Sequence changes in a minibinder against a bacterial pleckstrin homology domain protein

The target was a bacterial pleckstrin homology domain-containing protein from Microbacteriaceae.

Target sequence: MSNRNTLVIDGDLLRVRPRGLDRFWCFRRELAVPLASISEVRVLPKKGVARGLRTLGLDLGFKISGTYYAEGSVNFWNYRAAGPLLAITLAPAQEGFTHLFLSVGDPEELRERIEKARAARR

Starting binder sequence: DEEKIEEIKEILEDAEEFTKETHKKIKENEGSENGEEVYEKMTKALELMYIAIPTEIIKILNQ

A model of the two together, with the target as the first chain:
């Protein structure tokens, strides 16, 4: 369904792995960010997120994958239509990305799991 | 390797779904104001997928 990314908490890292062909559309098998760099994790309706300009990737309406520029930041998208997305904010930016906007199977469950892992690593 | 087989299956299933969704999008917009733009966008995406499938499968087989 909307589960387009496998998220793995691995020690001090969150590893984001696009599924299936999204590896091609996102130009990577994994994006790994330190838990310490995550400043905020939210569950948002897709409608409430400004996608911006595509710099590299695939935007088909029902599917948004790749690198996008919006409101002064460069952001990573891997979203498939239907439902809310998991929004992860990075400070400092990681690999140039400030925000990650991801379709996952259970966004709220993952948000809670990431928050717990962040708290445990503090 | 069973993990590699599962990864390849995921790619092929995704390609099938992607094809269905792009064709559906073309049909939904046929005759609309933006129909030609949608057709061109979806066709280009299908052409890229033709490259994407073997590219990702070969990467899996070589890992």
């Amino acid at each position: 369904m909307s589960n387009r990314n496998t998220l793995v908490i691995d020690g001090d890292l969150l590893r984001v792995r696009p599924r299936g062909l999204d590896r091609f559309w996102c130009f990577r098998r994994e994006l790994a960010v330190p838990l310490a760099s995550i400043s905020e994790v939210r569950v948002l309706p897709k409608k409430g997120v400004a996608r911006g300009l595509r710099t590299l990737g695939l935007d088909l309406g029902f599917k948004i994958s790749g690198t996008y520029y919006a409101e002064g930041s460069v952001n990573f998208w891997n979203y498939r239509a239907a439902g809310p997305l998991l929004a992860i904010t990075l400070a400092p930016a990681q690999e140039g990305f400030t925000h990650l906007f991801l379709s996952v199977g259970d966004p709220e469950e993952l948000r809670e799991r990431i928050e717990k892992a962040r708290a445990a690593r503090r | 390797d069973e993990e590699k087989i599962e990864e390849i299956k995921e790619i092929l299933e995704d390609a099938e779904e992607f094809t269905k969704e792009t064709h559906k999008k073309i049909k939904e917009n046929e005759g609309s104001e933006n129909g030609e733009e949608v057709y061109e966008k979806m066709t280009k995406a299908l052409e890229l997928m033709y490259i994407a499938i073997p590219t990702e499968i070969i990467k899996i087989l070589n890992q």

Nothing was tested at the bench, and all structures and effects on binding described here are a model's predictions.

1. M49Y scored below the starting design. In the binder's second helix, Met49 had rested against target Leu21, and the tyrosine kept that contact while also touching and hydrogen bonding to target Trp25. Binder Glu56 gained contact with Leu21, but binder Phe18 lost the target's Trp25 and Leu58 and picked up Phe62. The bulky ring may have disturbed neighboring packing more than its hydrogen bond could repay. The starting sequence remained the working design.

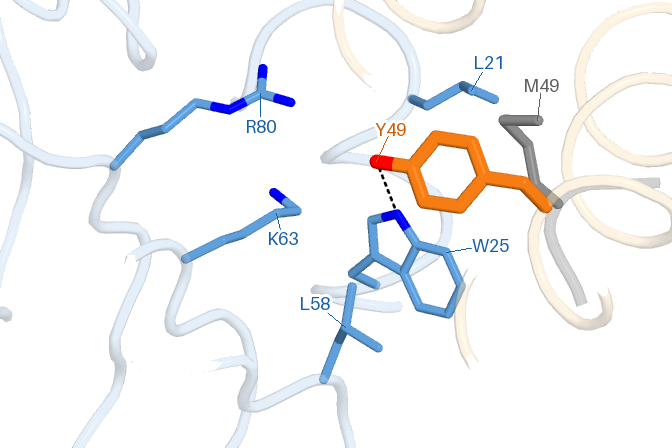
M49Y beside target Leu21, Trp25, Leu58, Lys63 and Arg80, with the old side chain in gray, the new one in orange and target residues in blue. The close-ups each come from a single predicted structure, whose polar contacts are dashed; some don't hold up in repeat predictions, and the text doesn't count them.

2. E21D/Y39A left predicted affinity about where it was, and neither swap was kept. In the binder's first helix, the shorter Asp21 did what Glu21 had done, lying against target Phe62 and forming a salt bridge with target Arg80. Binder position 39, in the second helix, had no lasting contact with the target as either tyrosine or alanine.

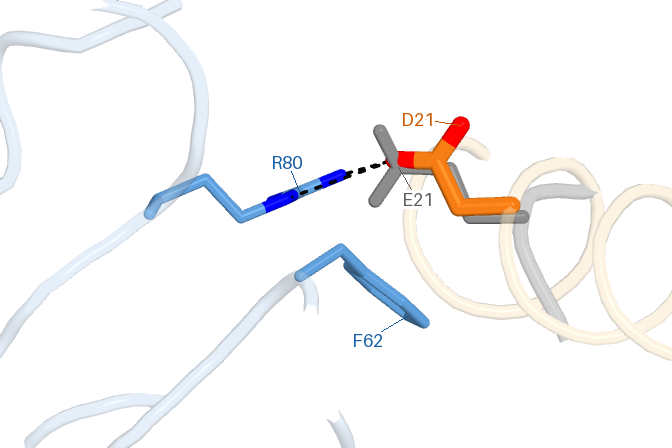
E21D with target Phe62 and Arg80.

3. K25Y scored level with the working design. Lys25, in the binder's first helix, had only grazed target Leu60 and Phe62. The tyrosine settled against Phe62, and binder Ile51 gained contact with target Phe24. An aromatic ring is a reasonable partner for phenylalanine, but the added contacts brought no predicted benefit, and the swap was dropped.

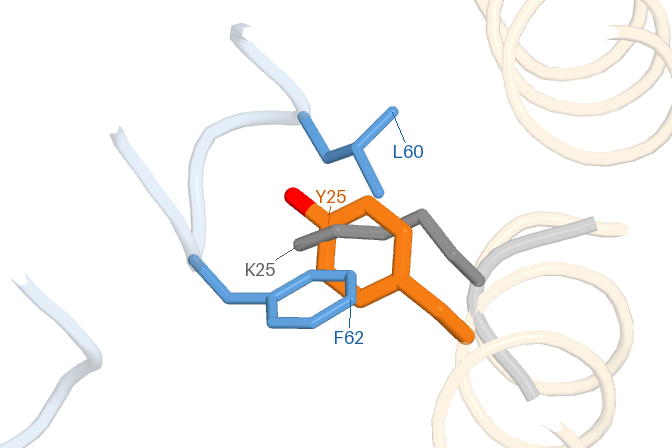
K25Y with target Leu60 and Phe62.

4. D14I/A45Q was predicted to impair binding and was set aside. Asp14, in the binder's first helix, had formed salt bridges with target Arg4 and Arg80 and a hydrogen bond to the backbone of Leu21, despite the like charge of target Asp22 nearby. Isoleucine can do none of this. The binder adopted a different pose, with Ile14 against target Trp25, Leu58, Leu60, Phe62 and Lys63. Binder position 45 left target Leu60, and its glutamine met Phe24 and Phe27, hydrogen bonding to the Phe24 backbone. Losing the aspartate as an anchor could explain the shift, though so could enlarging Ala45.

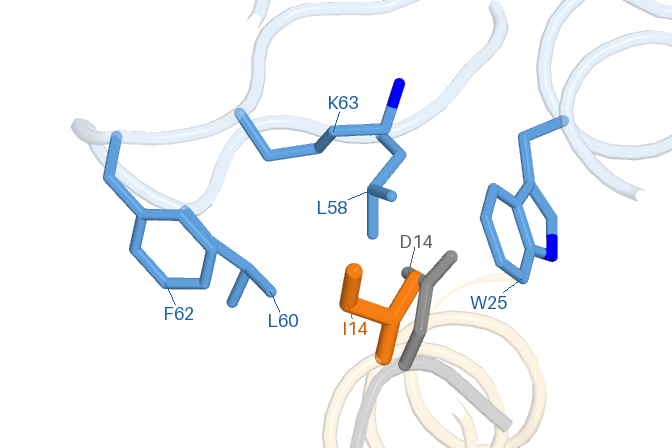
D14I with target Trp25, Leu58, Leu60, Phe62 and Lys63, the old binder superimposed on the new pose.

5. With A52I/E56F, predicted affinity was far lower, and the working design stood. In the binder's second helix, Ala52 had touched target Phe24, and Glu56 had lain against Arg23 and Phe24. The variant could not be placed reliably, so there were no new contacts to read. Larger hydrophobic side chains might seem suited to Phe24, but there may have been too little room for them.

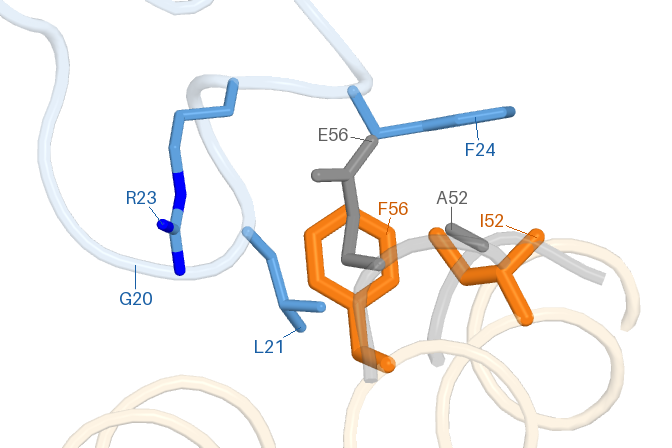
E56F and A52I with target Gly20, Leu21, Arg23 and Phe24.

6. E10I/D14H scored far below the working design and was discarded. Binder Glu10 had lain over target Gly20 and paired with Arg19 and Arg23, while binder Asp14, a helical turn away, had paired with Arg4 and Arg80. The model found no convincing arrangement for the variant. Stripping both carboxylates from a surface facing arginines was the likely cause, although their separate shares were unknown.

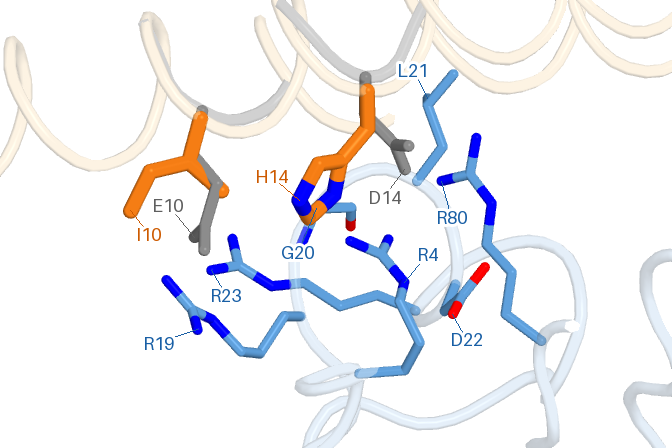
D14H and E10I superimposed on the earlier design's pose, with target Arg4, Arg19, Gly20, Leu21, Asp22, Arg23 and Arg80.

7. I11V/A15V/F18K/M49L was predicted to impair binding severely and was not kept. Binder Ile11 had touched target Gly20 and Leu21, Met49 had touched Leu21, and Ala15 had just brushed it. Binder Phe18 had sat among target Trp25, Leu58, Leu60 and Lys63. No dependable pose emerged. The lysine was the natural suspect, since it put a positive charge into a largely hydrophobic site beside Lys63, but it was not tested alone.

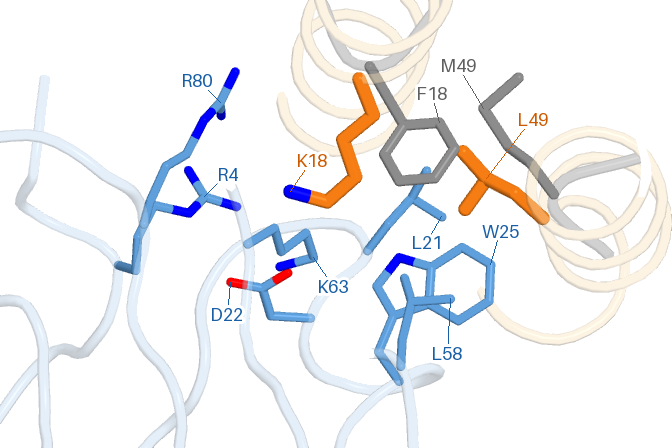
F18K and M49L overlaid on the earlier design's pose, with target Arg4, Leu21, Asp22, Trp25, Leu58, Lys63 and Arg80.

8. Predicted affinity was lower for E7P/K41N, which was also dropped. Binder Glu7 had formed salt bridges with target Arg23 and Arg29, whereas proline only skimmed Arg23 and may also have strained the first helix. In the second helix, Lys41 had leaned on target Leu60, which the shorter asparagine hardly reached. Either loss could have contributed.

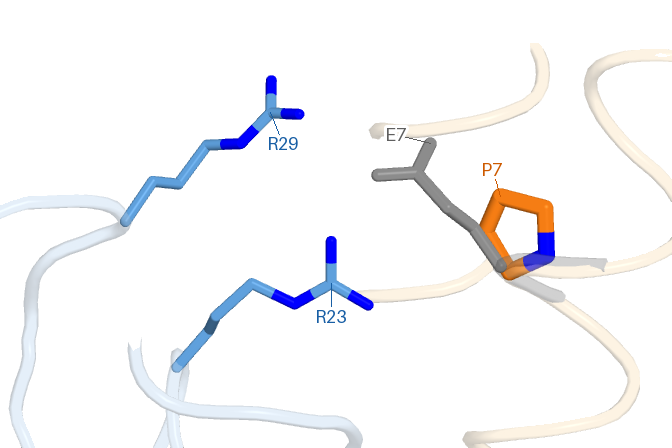
E7P with target Arg23 and Arg29.

9. E10M/D14G/K41E/A45G scored far below the working design, which again stayed unchanged. The variant gave up the salt bridges of binder Glu10 and Asp14 to the target's arginines and altered Lys41 and Ala45, which had both touched target Leu60. Its placement on the target was uncertain. Besides the missing charge pairs, glycine in each helix could have loosened the binder's fold.

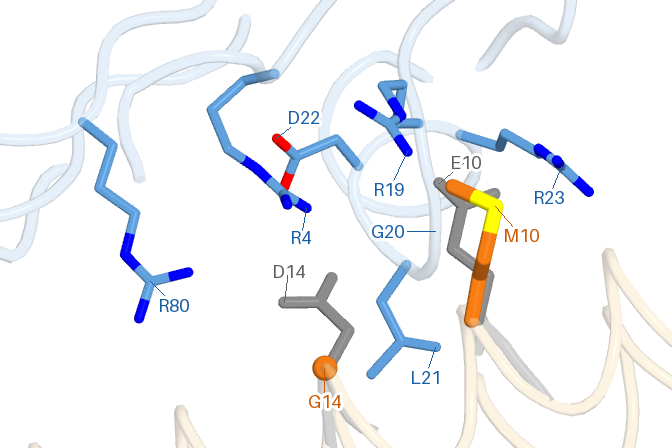
D14G and E10M set onto the earlier design's pose, with target Arg4, Arg19, Gly20, Leu21, Asp22, Arg23 and Arg80.

10. F18I/T22M was predicted to improve binding and became the working design. In the binder's first helix, Phe18 had contacted target Trp25, Leu58, Leu60 and Lys63, while the smaller isoleucine lay against Lys63 and Arg80. A turn along, Thr22 had scarcely reached target Leu60 and Phe62, and methionine packed against both. Binder Ala52 also gained target Trp25, and Glu56 gained Leu21. A long, flexible, nonpolar side chain plausibly suited the Leu60 and Phe62 surface, but the gain belonged to the pair of swaps.

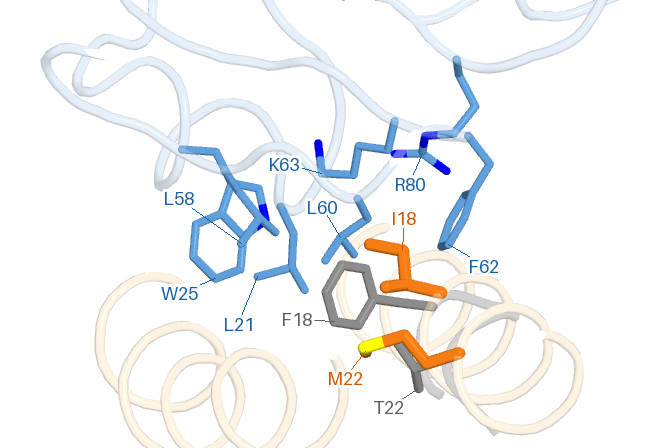
F18I and T22M with target Leu21, Trp25, Leu58, Leu60, Phe62, Lys63 and Arg80.

11. M42E on its own scored far below the new working design and was rejected. Met42, in the binder's second helix, had rested on target Leu60, and with glutamate there the model could no longer dock the binder with confidence. Burying a carboxylate against leucine means shedding water with no compensating partner, which probably accounted for the loss.

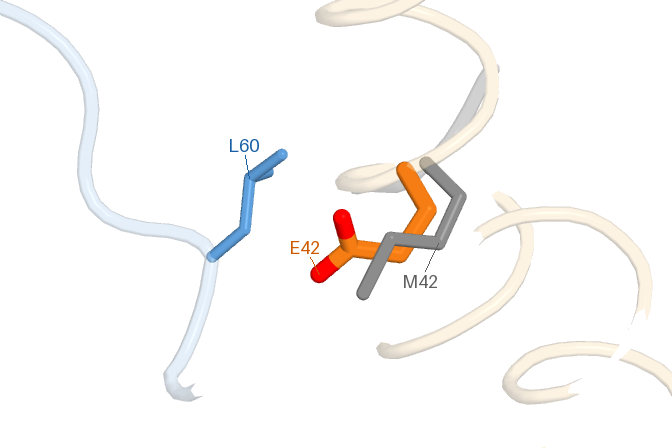
M42E superimposed on the earlier design's pose, with target Leu60.

12. I18L gave a higher predicted affinity and was carried forward. Binder Ile18 had touched target Lys63 and Arg80, and leucine kept Lys63 while exchanging Arg80 for Phe62. The two side chains are the same size, so shape probably mattered. Leucine branches farther from the backbone, which may have let it fit against the aromatic ring, and it is generally more comfortable in a helix.

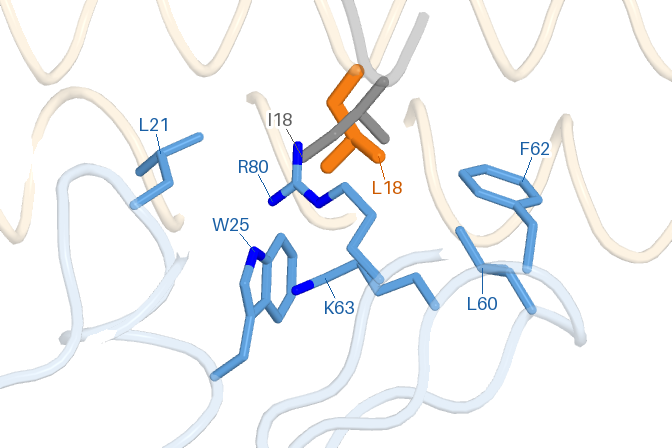
I18L with target Leu21, Trp25, Leu60, Phe62, Lys63 and Arg80.

13. D14Q/A45M/E56W/Q63Y was predicted to impair binding greatly and was not adopted. Binder Asp14 had still held target Arg4, Arg80 and the Leu21 backbone, and Ala45 had touched Leu60. Binder Glu56 had lain against target Leu21, Arg23 and Phe24, and the terminal Gln63 had hydrogen bonded to Arg29. The variant had no trustworthy pose. Lost charge and added bulk were both plausible causes, and they could not be separated.

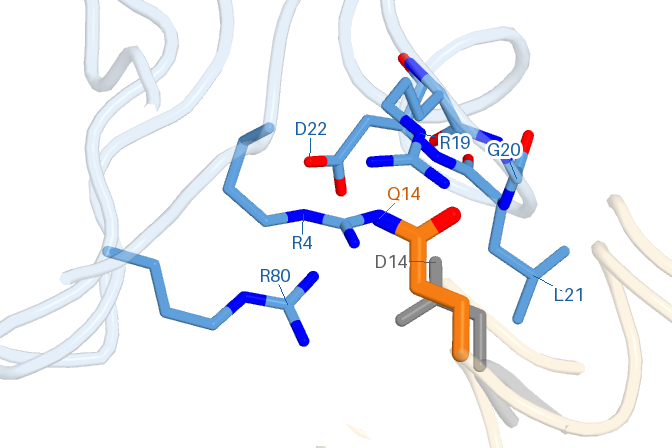
D14Q overlaid on the earlier design's pose, with target Arg4, Arg19, Gly20, Leu21, Asp22 and Arg80.

14. I11V/E21D/M49T/I53T scored above the working design and replaced it. Binder Val11 kept the isoleucine's contacts with target Gly20 and Leu21. Thr49 touched target Trp25, as Met49 had by this stage, while Thr53 retained only a glancing contact with Leu21. Binder Glu21 had lost its salt bridge to target Arg80, and Asp21 restored it while staying against Phe62. Binder Asp14 gave up Arg80 but also escaped its closeness to target Asp22, and Glu10 lost its bridge to Arg23. Smaller side chains may have let the helices seat better, but the contacts did not clearly explain the gain, and E21D had been part of a neutral pair earlier.

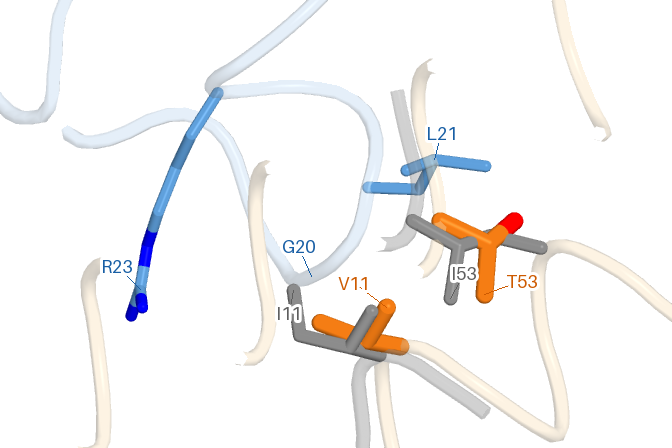
I11V and I53T with target Gly20, Leu21 and Arg23.

15. H23K/I58T made no appreciable difference to predicted binding and was left out. Neither binder position, 23 in the first helix or 58 in the second, made a persistent contact with the target before or after, which fitted the unchanged outcome.

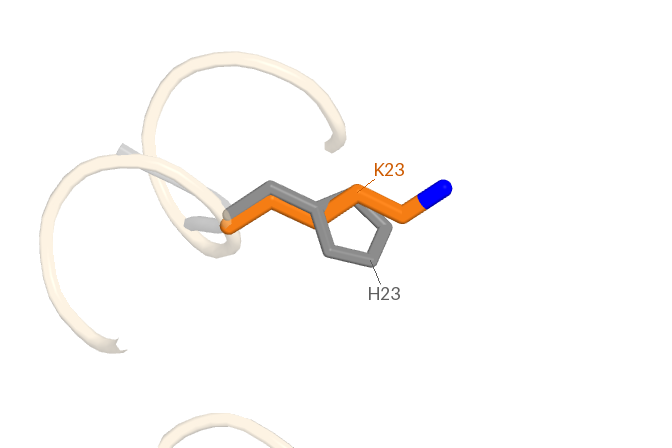
H23K, with no target residue near enough to be drawn.

16. For K41L/E56M, predicted affinity was lower, so the working design was retained. Binder Leu41 touched target Leu60 just as the lysine had. Glu56 had by now only skimmed target Gly20, Leu21, Arg23 and Phe24, whereas methionine pressed against Leu21 and Phe24. Binder Glu10 regained its bridge to target Arg23, but Asp14 was again close to target Asp22, and Thr49 lost Trp25. Those last changes may have outweighed the added hydrophobic contact.

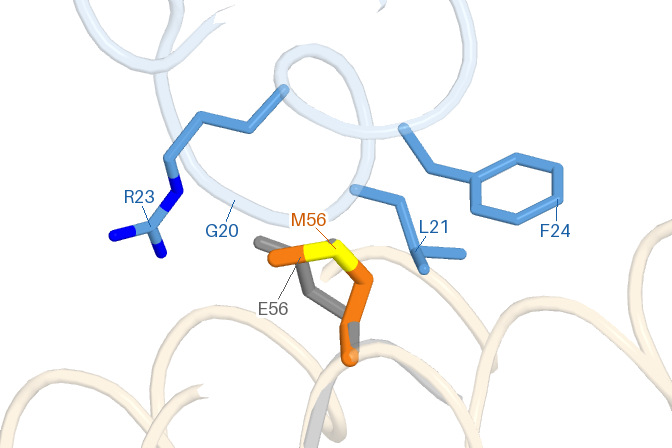
E56M with target Gly20, Leu21, Arg23 and Phe24.

The best design overall was variant 14, which differed from the start by I11V/F18L/E21D/T22M/M49T/I53T. It scored far above the starting design, and its interface was predicted with confidence.

Final binder sequence: DEEKIEEIKEVLEDAEELTKDMHKKIKENEGSENGEEVYEKMTKALELTYIATPTEIIKILNQ

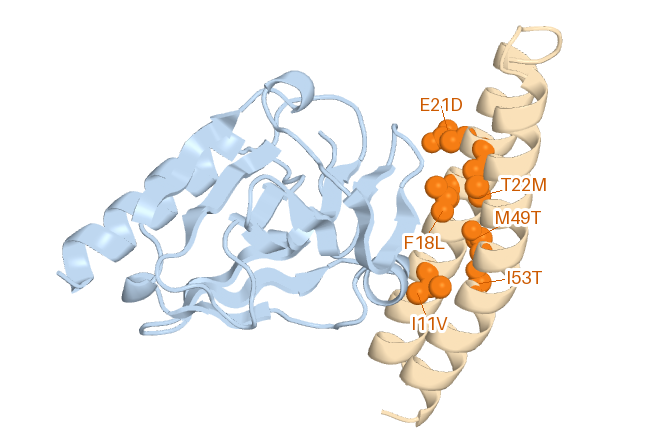
The whole final complex, with the target in pale blue, the binder in pale orange and side chains that differ from the start as orange spheres.

The predictions favored a binder that met this target's arginines with acidic side chains along the first helix. Binder Glu7 paired with target Arg23 and Arg29, Glu10 with Arg19, Asp14 with Arg4, and Asp21 with Arg80. Asp14 also hydrogen bonded to the target's Leu21 backbone, and Gln63 to Arg29. Every variant that removed the acid at binder position 7, 10 or 14 scored lower, though each carried other swaps too.

For the target's hydrophobic surface, the predictions favored uncharged side chains of moderate size. Binder Leu18 met target Trp25, Phe62 and Lys63, and leucine was preferred there to isoleucine. Met22, Met42 and Ala45 covered target Leu60, flanked by Lys41 and by Lys25 on Phe62. Binder Val11 lay over target Gly20 and Leu21, while Leu48, Thr49, Ala52 and Thr55 lined the patch formed by Phe24 and Trp25.

The clearest things to avoid, by these predictions, were glutamate at binder position 42 and tyrosine at 49, each tested alone. Evidence from combined swaps also argued against lysine at 18, replacing Lys41 or Glu56, enlarging Ala45 or Ala52, and putting proline or glycine in the helices.